Interviewer: The target is the CRISPR-associated endoribonuclease Cas2 from Cyanophyceae: MTNKTLYLVCYDIVQDSRRNRVSKLLEAYGCRVQKSVFEILAAKSQYDKLKQKLEKMLNLDEDQLRFYIIPEHSRSKTLILGIQPDFYVDDTAFII

The starting antibody Fv, numbered sequentially along each chain, is: VH: EVQLVESGGGLVQPGGSLRLSCATSGFTFSDYAMSWVRQPPGKALEWLGFIRNTLADYTTEYSASVKGRFSISRDNSQSILYLQMNTLRAEDSATYYCARTDNPISDIAYWGQGTSVTVSS VL: DIVMTQSPSSLAVSAGEKVTMSCKSSQSLSYFLPGKKLLAWYQQKPGQSPKLLIYWTSKRYSGVPDRFTGSGSGTDFTLTINGVQAEDLAVYYCKQSYLSQTFGGGTKLELK

Predicted complex (target, then binder):
């Protein structure tokens, strides 16, 4: 059985077209939670493929993208302050 | 207008194989993840799996009930979704629906009319 | 897999009545924001393909009348029809999309 890991993905991508393509790729595995921040669920093999694809899509001289693992025991401890996401705003959807 | 039309259903013996097709039109097929869902006569809907879009390199996910026996593929040049069903069993008898996942909803908004599969000796 | 349990299995009501049906998941869907994005409701009329009714727990899909409302969190979700009409006679399914996708067993709505 394949176990999936929850990742927080955040990025700083200079060119608009590269940024849009990266966000659309991440939407396939997760949900946008802030402008340049996603939460994604991926198995090890999916993560490895994502990493390889993102390396090819980024300009490694000026872009940065980070994966942080969110351990299962920490997931319920997340605190959100301020505005809750609006379902009528252009939120990104994903398939898990 | 989005259209999804399933075909290839029919009668097949246990242990046999069958390939279903879903012809699509009215949208840019390569941009969307596509799902298969089935419904045995008089029973609940059952999600079988999906195949992701071109950007995500056509990666697939399957329900535990069909993993290893069914495979989902797509032909983006012809805008056709496929379901290959192997080692068929009586409990695989159902109406099979082709479905498109709608962004940004992340859920199934468009369904075909279904094609019937009967697995019987 | 997450099991989705719907109750009741069937309901008979008079036109104009308020109907509430339940959907319970075997595991919480409320870890983060995505939890609410993981629950949907489908309507299937006799002889027809299913139709998306509610997504993200409470958002009505395009063309769905205001009388349909969805709510819930964690393990407990509800669909409410405020003022049932004849065209609402169908089987209603909830679906979760956490890890895998699972439909509930359905609730059949009938007119008295």
């Amino acid at each position: 059985m394949t176990n999936k890991t929850l990742y927080l993905v955040c990025y700083d991508i200079v060119q608009d077209s590269r940024r849009n393509r990266v966000s659309k790729l991440l939407e396939a595995y997760g949900c946008r939670v802030q402008k340049s921040v996603f939460e994604i669920l991926a198995a090890k093999s999916q993560y490895d493929k994502l990493k390889q694809k993102l390396e090819k899509m980024l300009n490694l001289d000026e872009d940065q993208l980070r994966f942080y693992i969110i351990p299962e025991h920490s997931r319920s401890k997340t605190l959100i302050l301020g505005i809750q996401p609006d379902f009528y705003v252009d939120d990104t959807a994903f398939i898990i | 207008e989005v259209q999804l039309v399933e075909s290839g259903g029919g009668l097949v013996q246990p242990g046999g194989s069958l390939r279903l097709s879903c012809a699509t039109s009215g949208f840019t097929f390569s941009d969307y993840a596509m799902s298969w869902v089935r419904q045995p006569p008089g029973k609940a809907l059952e999600w079988l799996g999906f195949i992701r879009n071109t950007l995500a390199d056509y990666t697939t996910e399957y329900s535990a009930s069909v993993k290893g026996r069914f495979s989902i593929s797509r032909d983006n040049s012809q805008s056709i979704l496929y379901l290959q069903m192997n080692t068929l069993r009586a409990e695989d008898s159902a109406t099979y629906y082709c479905a498109r996942t709608d962004n940004p909803i992340s859920d199934i908004a468009y369904w075909g009319q279904g094609t019937s599969v009967t697995v019987s000796s | 897999d997450i099991v989705m349990t719907q109750s009741p299995s069937s309901l008979a009501v008079s036109a104009g009545e308020k109907v509430t049906m339940s959907c319970k998941s075997s595991q919480s869907l409320s870890y983060f924001l995505p939890g609410k994005k993981l629950l949907a409701w489908y309507q299937q009329k006799p002889g027809q393909s299913p139709k998306l009714l509610i997504y993200w727990t409470s958002k009505r899909y395009s063309g769905v009348p205001d009388r349909f409302t969805g709510s819930g969190s964690g393990t407990d979700f509800t669909l409410t029809i405020n003022g049932v009409q004849a065209e609402d006679l169908a089987v209603y399914y909830c679906k979760q999309s956490y890890l895998s996708q699972t439909f509930g067993g359905g609730t059949k709505l009938e007119l008295k």

Designer: Every structure and binding outcome here is a computed prediction, not a measurement.

Interviewer: What happens with heavy A56Y, heavy P104R and light Y98I?

Designer: This candidate ranks far worse than the starting design, which stays the reference. Heavy A56 only grazes target L25, A28 and Y29, so tyrosine may not fit. Light Y98 rests on target L41 and hydrogen bonds to R75, a bond isoleucine cannot make. No reliable pose emerges to test either idea.

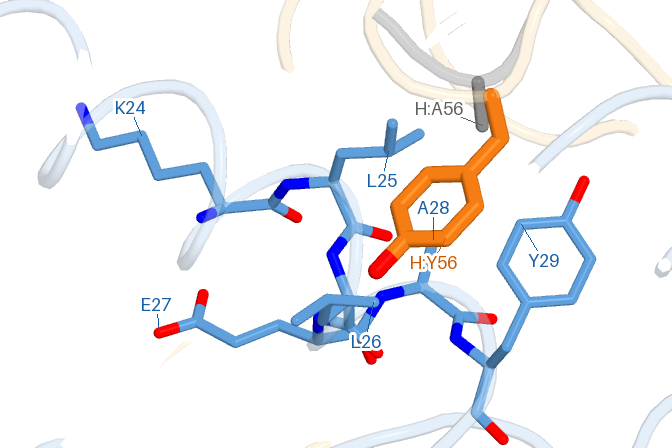
Heavy A56Y is overlaid on the reference pose near target L25, A28 and Y29, with the old side chain gray, the new orange and the target blue. Throughout, dashed lines are the polar contacts of just the one model drawn; a bond that most other predictions lack is treated as absent in the text.

Interviewer: And light L29F, F32R and Y98F?

Designer: They are expected to hurt badly, leaving the placement uncertain. In the reference, light L29 has no stable contact, while F32 lies against target L6 and R75. Arginine would bring like charge toward R75, and Y98F removes a hydrogen-bonding hydroxyl, but their effects cannot be separated.

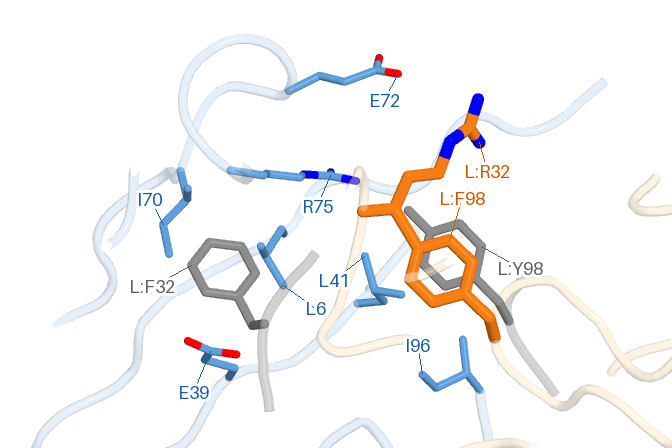
Light F32R and Y98F are overlaid on the reference pose near target L6, L41 and R75.

Interviewer: What about heavy F50L, P104H and S106V?

Designer: The set is predicted to impair binding severely. None of the original residues touches the target consistently, and the candidate has no dependable pose, so contacts don't explain it.

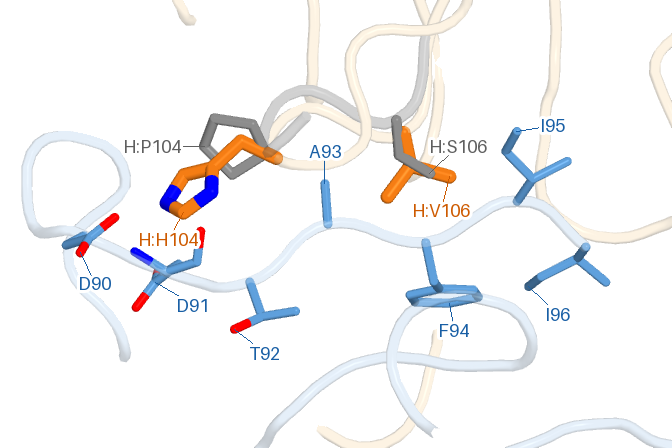
Heavy P104H and S106V are overlaid on the reference pose near target D90 through I96.

Interviewer: How do heavy D57R and light S100F fare?

Designer: Far worse in the ranking, with no trustworthy pose. Light S100 has no regular partner, but heavy D57 forms a salt bridge with target K53. Reversing its charge plausibly turns attraction into repulsion.

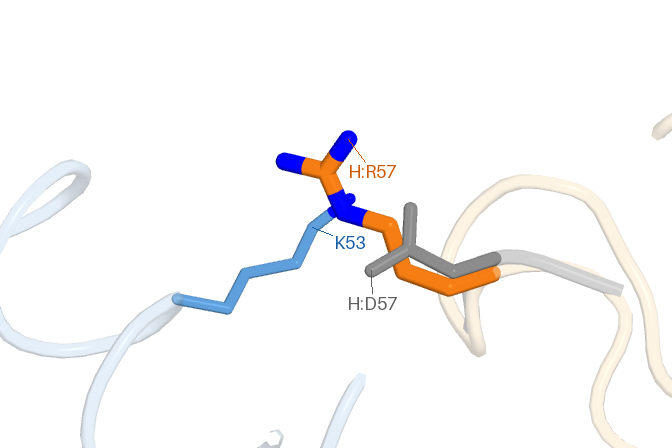
Heavy D57R is overlaid on the reference pose beside target K53.

Interviewer: Take heavy A56P, heavy P104W and light S100E.

Designer: They are predicted to diminish binding sharply. The original residues make little or no contact, and the new arrangement is unresolved. Moving proline out of one loop and into another might distort both.

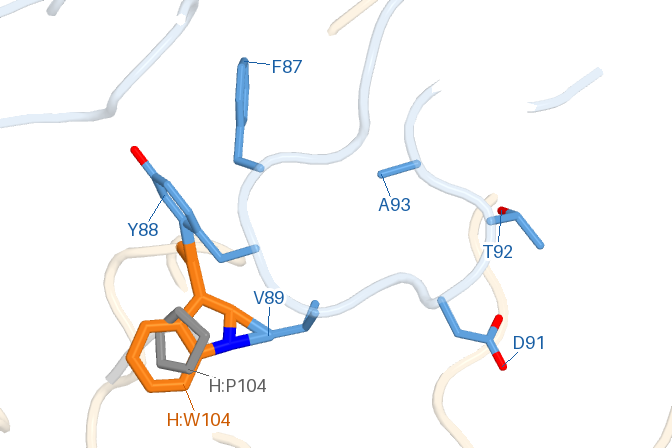
Heavy P104W is shown with target F87, Y88 and V89.

Interviewer: What of light Y31T, P34F and L38T?

Designer: This candidate ranks better and becomes the reference. The pose moves. Light 31 goes from leaning on target R75 to brushing L6 and R75, light 34 leaves C31 and skims P85, and light 38 still has no lasting contact. These fainter contacts don't account for the gain, though a reshaped CDR-L1 might.

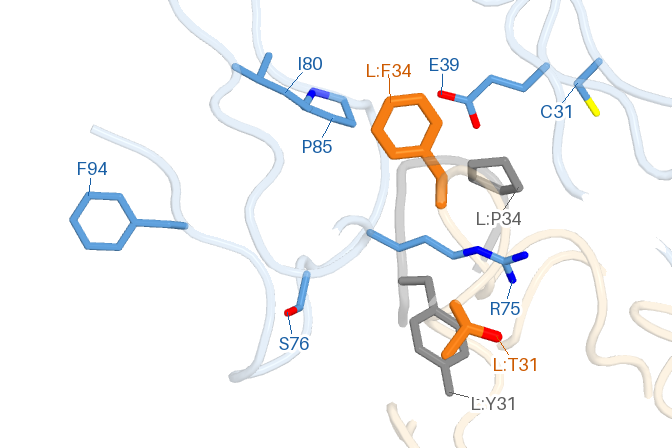
Light P34F and Y31T are shown with target C31, R75 and P85.

Interviewer: On that background, what do heavy D57N, T59L and I105V do?

Designer: They are expected to hurt greatly, and no convincing pose remains. Heavy T59 only grazes target Y29, while valine would shorten heavy I105's reach toward C31. Asparagine forfeits the salt bridge to target K53. Both replacements of heavy D57 remove its negative charge, suggesting it matters, although neither comes alone.

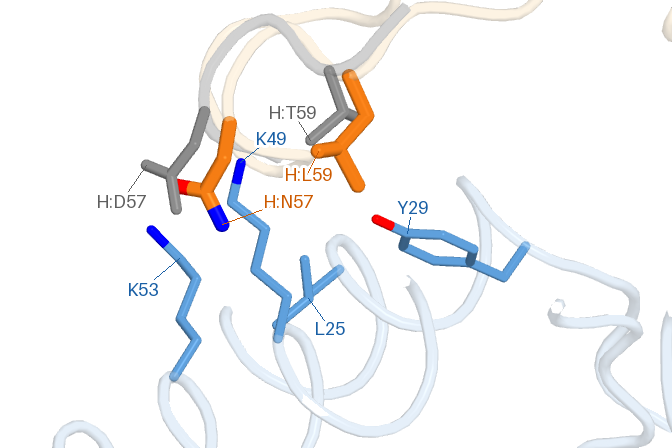
Heavy D57N and T59L are overlaid on the reference pose near target Y29 and K53.

Interviewer: Next, heavy Y58D with light S30L and Y98F?

Designer: Together they are predicted to improve binding, and all enter the reference. Light F98 keeps target L41 but gives up the hydrogen bond to R75, so that bond appears dispensable. Light 30 loses a faint touch on target D90, and heavy 58 has no stable contact either way. The pose shifts, and heavy D57 stops packing against target K53. The contacts don't reveal the benefit's source.

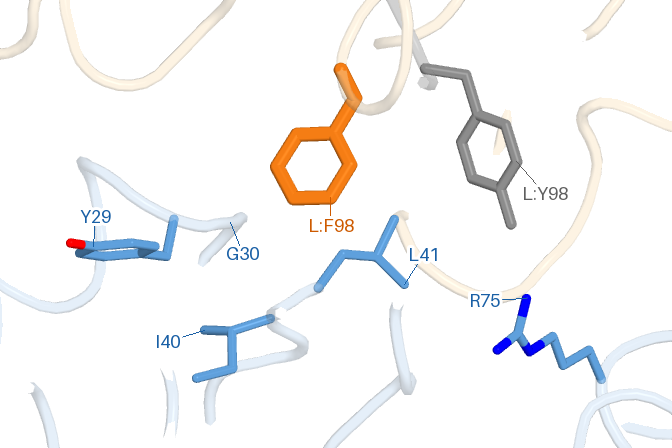
Light Y98F is shown with target Y29, L41 and R75.

Interviewer: And heavy L55I with light L30Q and G35T?

Designer: The ranking is essentially unchanged, so the reference stays. Despite a shifted pose, isoleucine retains leucine's contacts with target K24 and L25 and its backbone hydrogen bond to K53, adding R21. Either branched hydrophobic residue seems to suit this helical surface. Neither light position engages the target steadily, before or after.

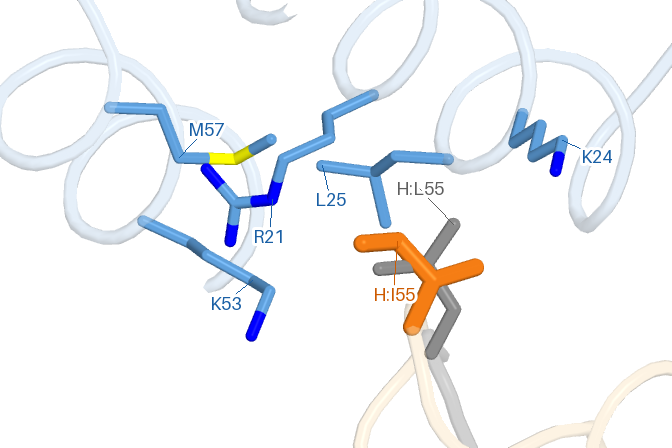
Heavy L55I is shown with target R21, K24, L25 and K53.

Interviewer: What comes of light Q27I, L30R and T31I?

Designer: Predicted binding is about the same, and they are not kept. The pose shifts. Light 31 still meets target R75 but loses S76 and its hydrogen bond to R75's backbone. Light 27 loses a glancing contact with target E72, and light 30 remains without a partner. Those lost contacts apparently count for little here.

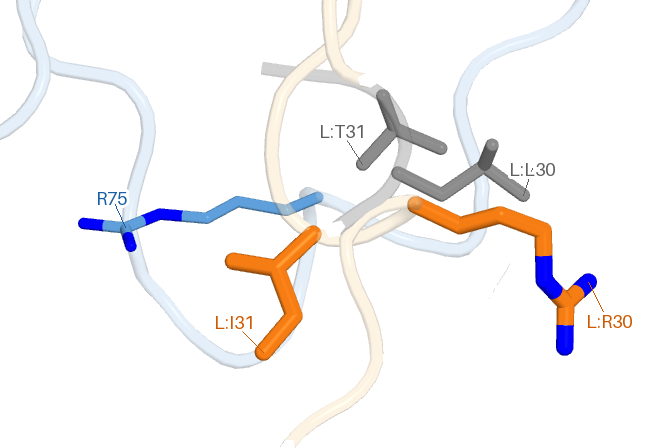
Light T31I and L30R are shown near target R75, with the old binder overlaid on the new pose.

Interviewer: How about heavy P104S and light F32R?

Designer: The pair is predicted to boost binding and joins the reference. Heavy 104 trades slight contacts with target E27 and G30 for packing against Y88, perhaps because serine frees the loop. Light 32 leaves target L6 and R75. As the pose adjusts, light L30 reaches target L41 and light T31 hydrogen bonds to E39, while heavy R52 stops packing against A28 and light F98 releases L41. F32R also appears in the second candidate, so its effect may depend on its surroundings.

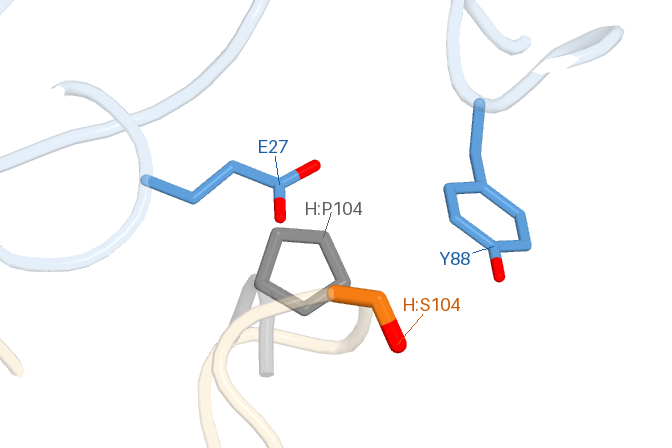
Heavy P104S is shown with target E27 and Y88.

Interviewer: Then heavy T101I with light L29F and Y61Q?

Designer: That combination ranks worse. None of these positions holds the target before or after, so the effect is probably indirect. Light F34 loses target I40, and light F98 loses Y29 and G30. New contacts from light L30 to target L6 and light L99 to T2 apparently don't compensate.

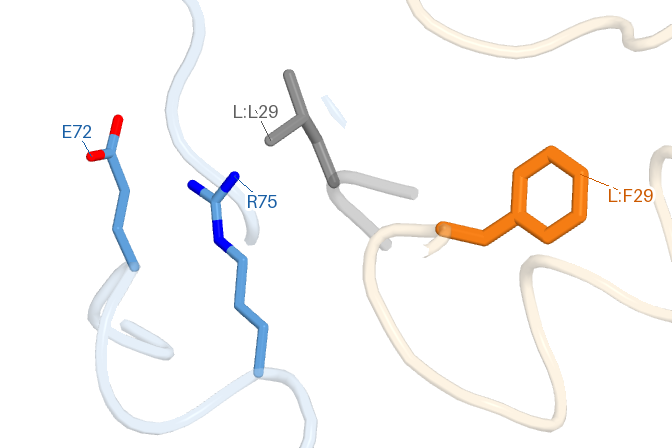
Light L29F is shown with target E72 and R75.

Interviewer: What do light F34L and L99V change?

Designer: They are expected to hurt. Light F34 now spans target L6, G30, C31, E39 and I40, whereas leucine reaches only C31, suggesting this patch needs a broad ring. Light 99 goes from grazing target L41 to packing against it and T2, but light L30 loses L41, and light F98 loses Y29 and G30.

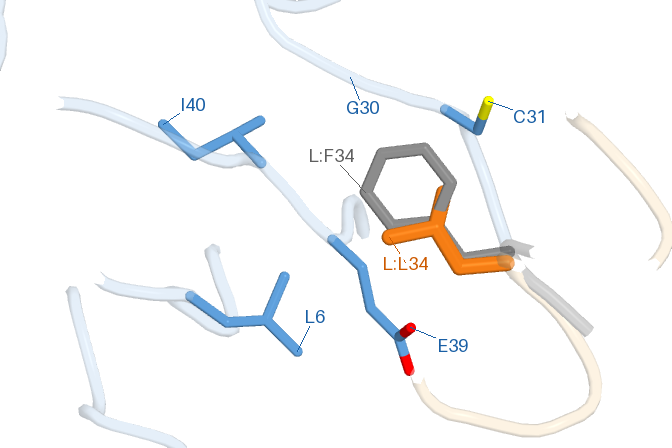
Light F34L is shown with target L6, G30, C31, E39 and I40.

Interviewer: And heavy N103V with light L99H?

Designer: Predicted binding is heavily impaired, with no credible pose. Heavy N103 sits against target E27, whose charge may suit an amide better than valine. Histidine also replaces light L99, which brushes target L41, so the cause is uncertain.

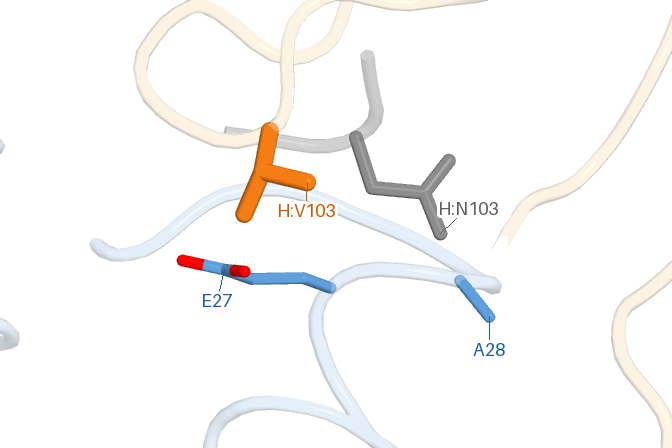
Heavy N103V is overlaid on the reference pose near target E27 and A28.

Interviewer: What about heavy N103K and S106M?

Designer: They rank far worse, without a settled pose. Lysine could complement target E27, so charge alone is an unlikely explanation. Asparagine's shape may matter, or methionine may crowd target C31, which heavy S106 just touches.

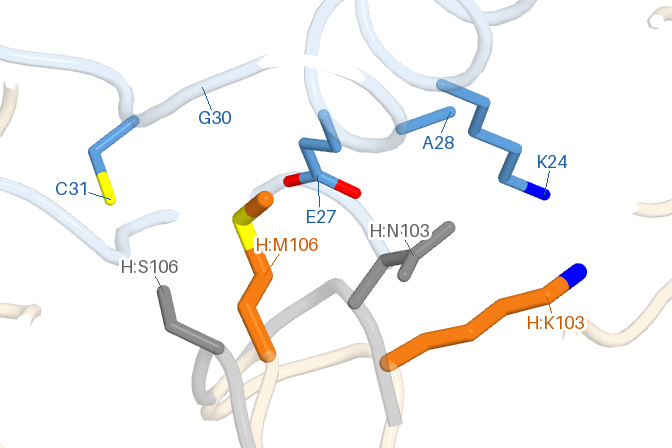
Heavy N103K and S106M are overlaid on the reference pose near target E27 and C31.

Interviewer: Which design is best overall?

Designer: The one carrying heavy Y58D and P104S with light S30L, Y31T, F32R, P34F, L38T and Y98F. It ranks far better than the start, with moderate confidence in its predicted interface.

Its sequence is: VH: EVQLVESGGGLVQPGGSLRLSCATSGFTFSDYAMSWVRQPPGKALEWLGFIRNTLADDTTEYSASVKGRFSISRDNSQSILYLQMNTLRAEDSATYYCARTDNSISDIAYWGQGTSVTVSS VL: DIVMTQSPSSLAVSAGEKVTMSCKSSQSLLTRLFGKKTLAWYQQKPGQSPKLLIYWTSKRYSGVPDRFTGSGSGTDFTLTINGVQAEDLAVYYCKQSFLSQTFGGGTKLELK

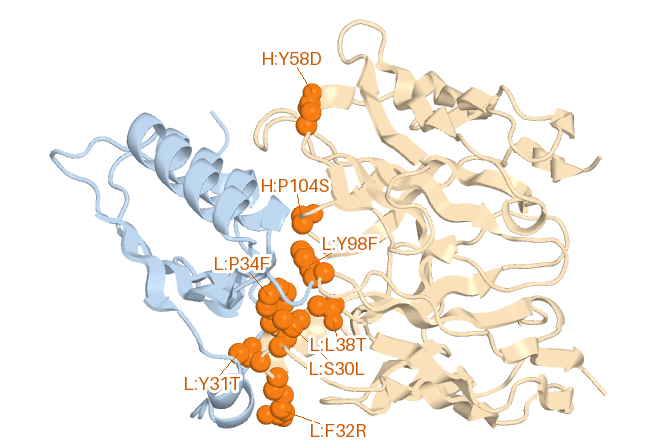
The final complex shows the target in pale blue, the binder in pale orange and mutated side chains as orange spheres.

Interviewer: So what does this target want?

Designer: The predictions favor aromatic rings at light 34 and 98, covering target Y29, G30, C31 and nearby strand residues. They favor leucine or isoleucine at heavy 55 against target K24 and L25, and acidic heavy D57 and E61 opposite K53 and K4. Hydrogen bonds add support: heavy R52 to target A28's backbone, light K37 to R32's backbone and light T31 to E39. Compact polar residues seem to suit heavy 103 and 104, beside target E27 and Y88.

Because mutations come in groups, these preferences are inferences. The predictions argue against removing heavy D57's charge, shrinking light F34, replacing heavy N103 or putting bulky residues at heavy 104.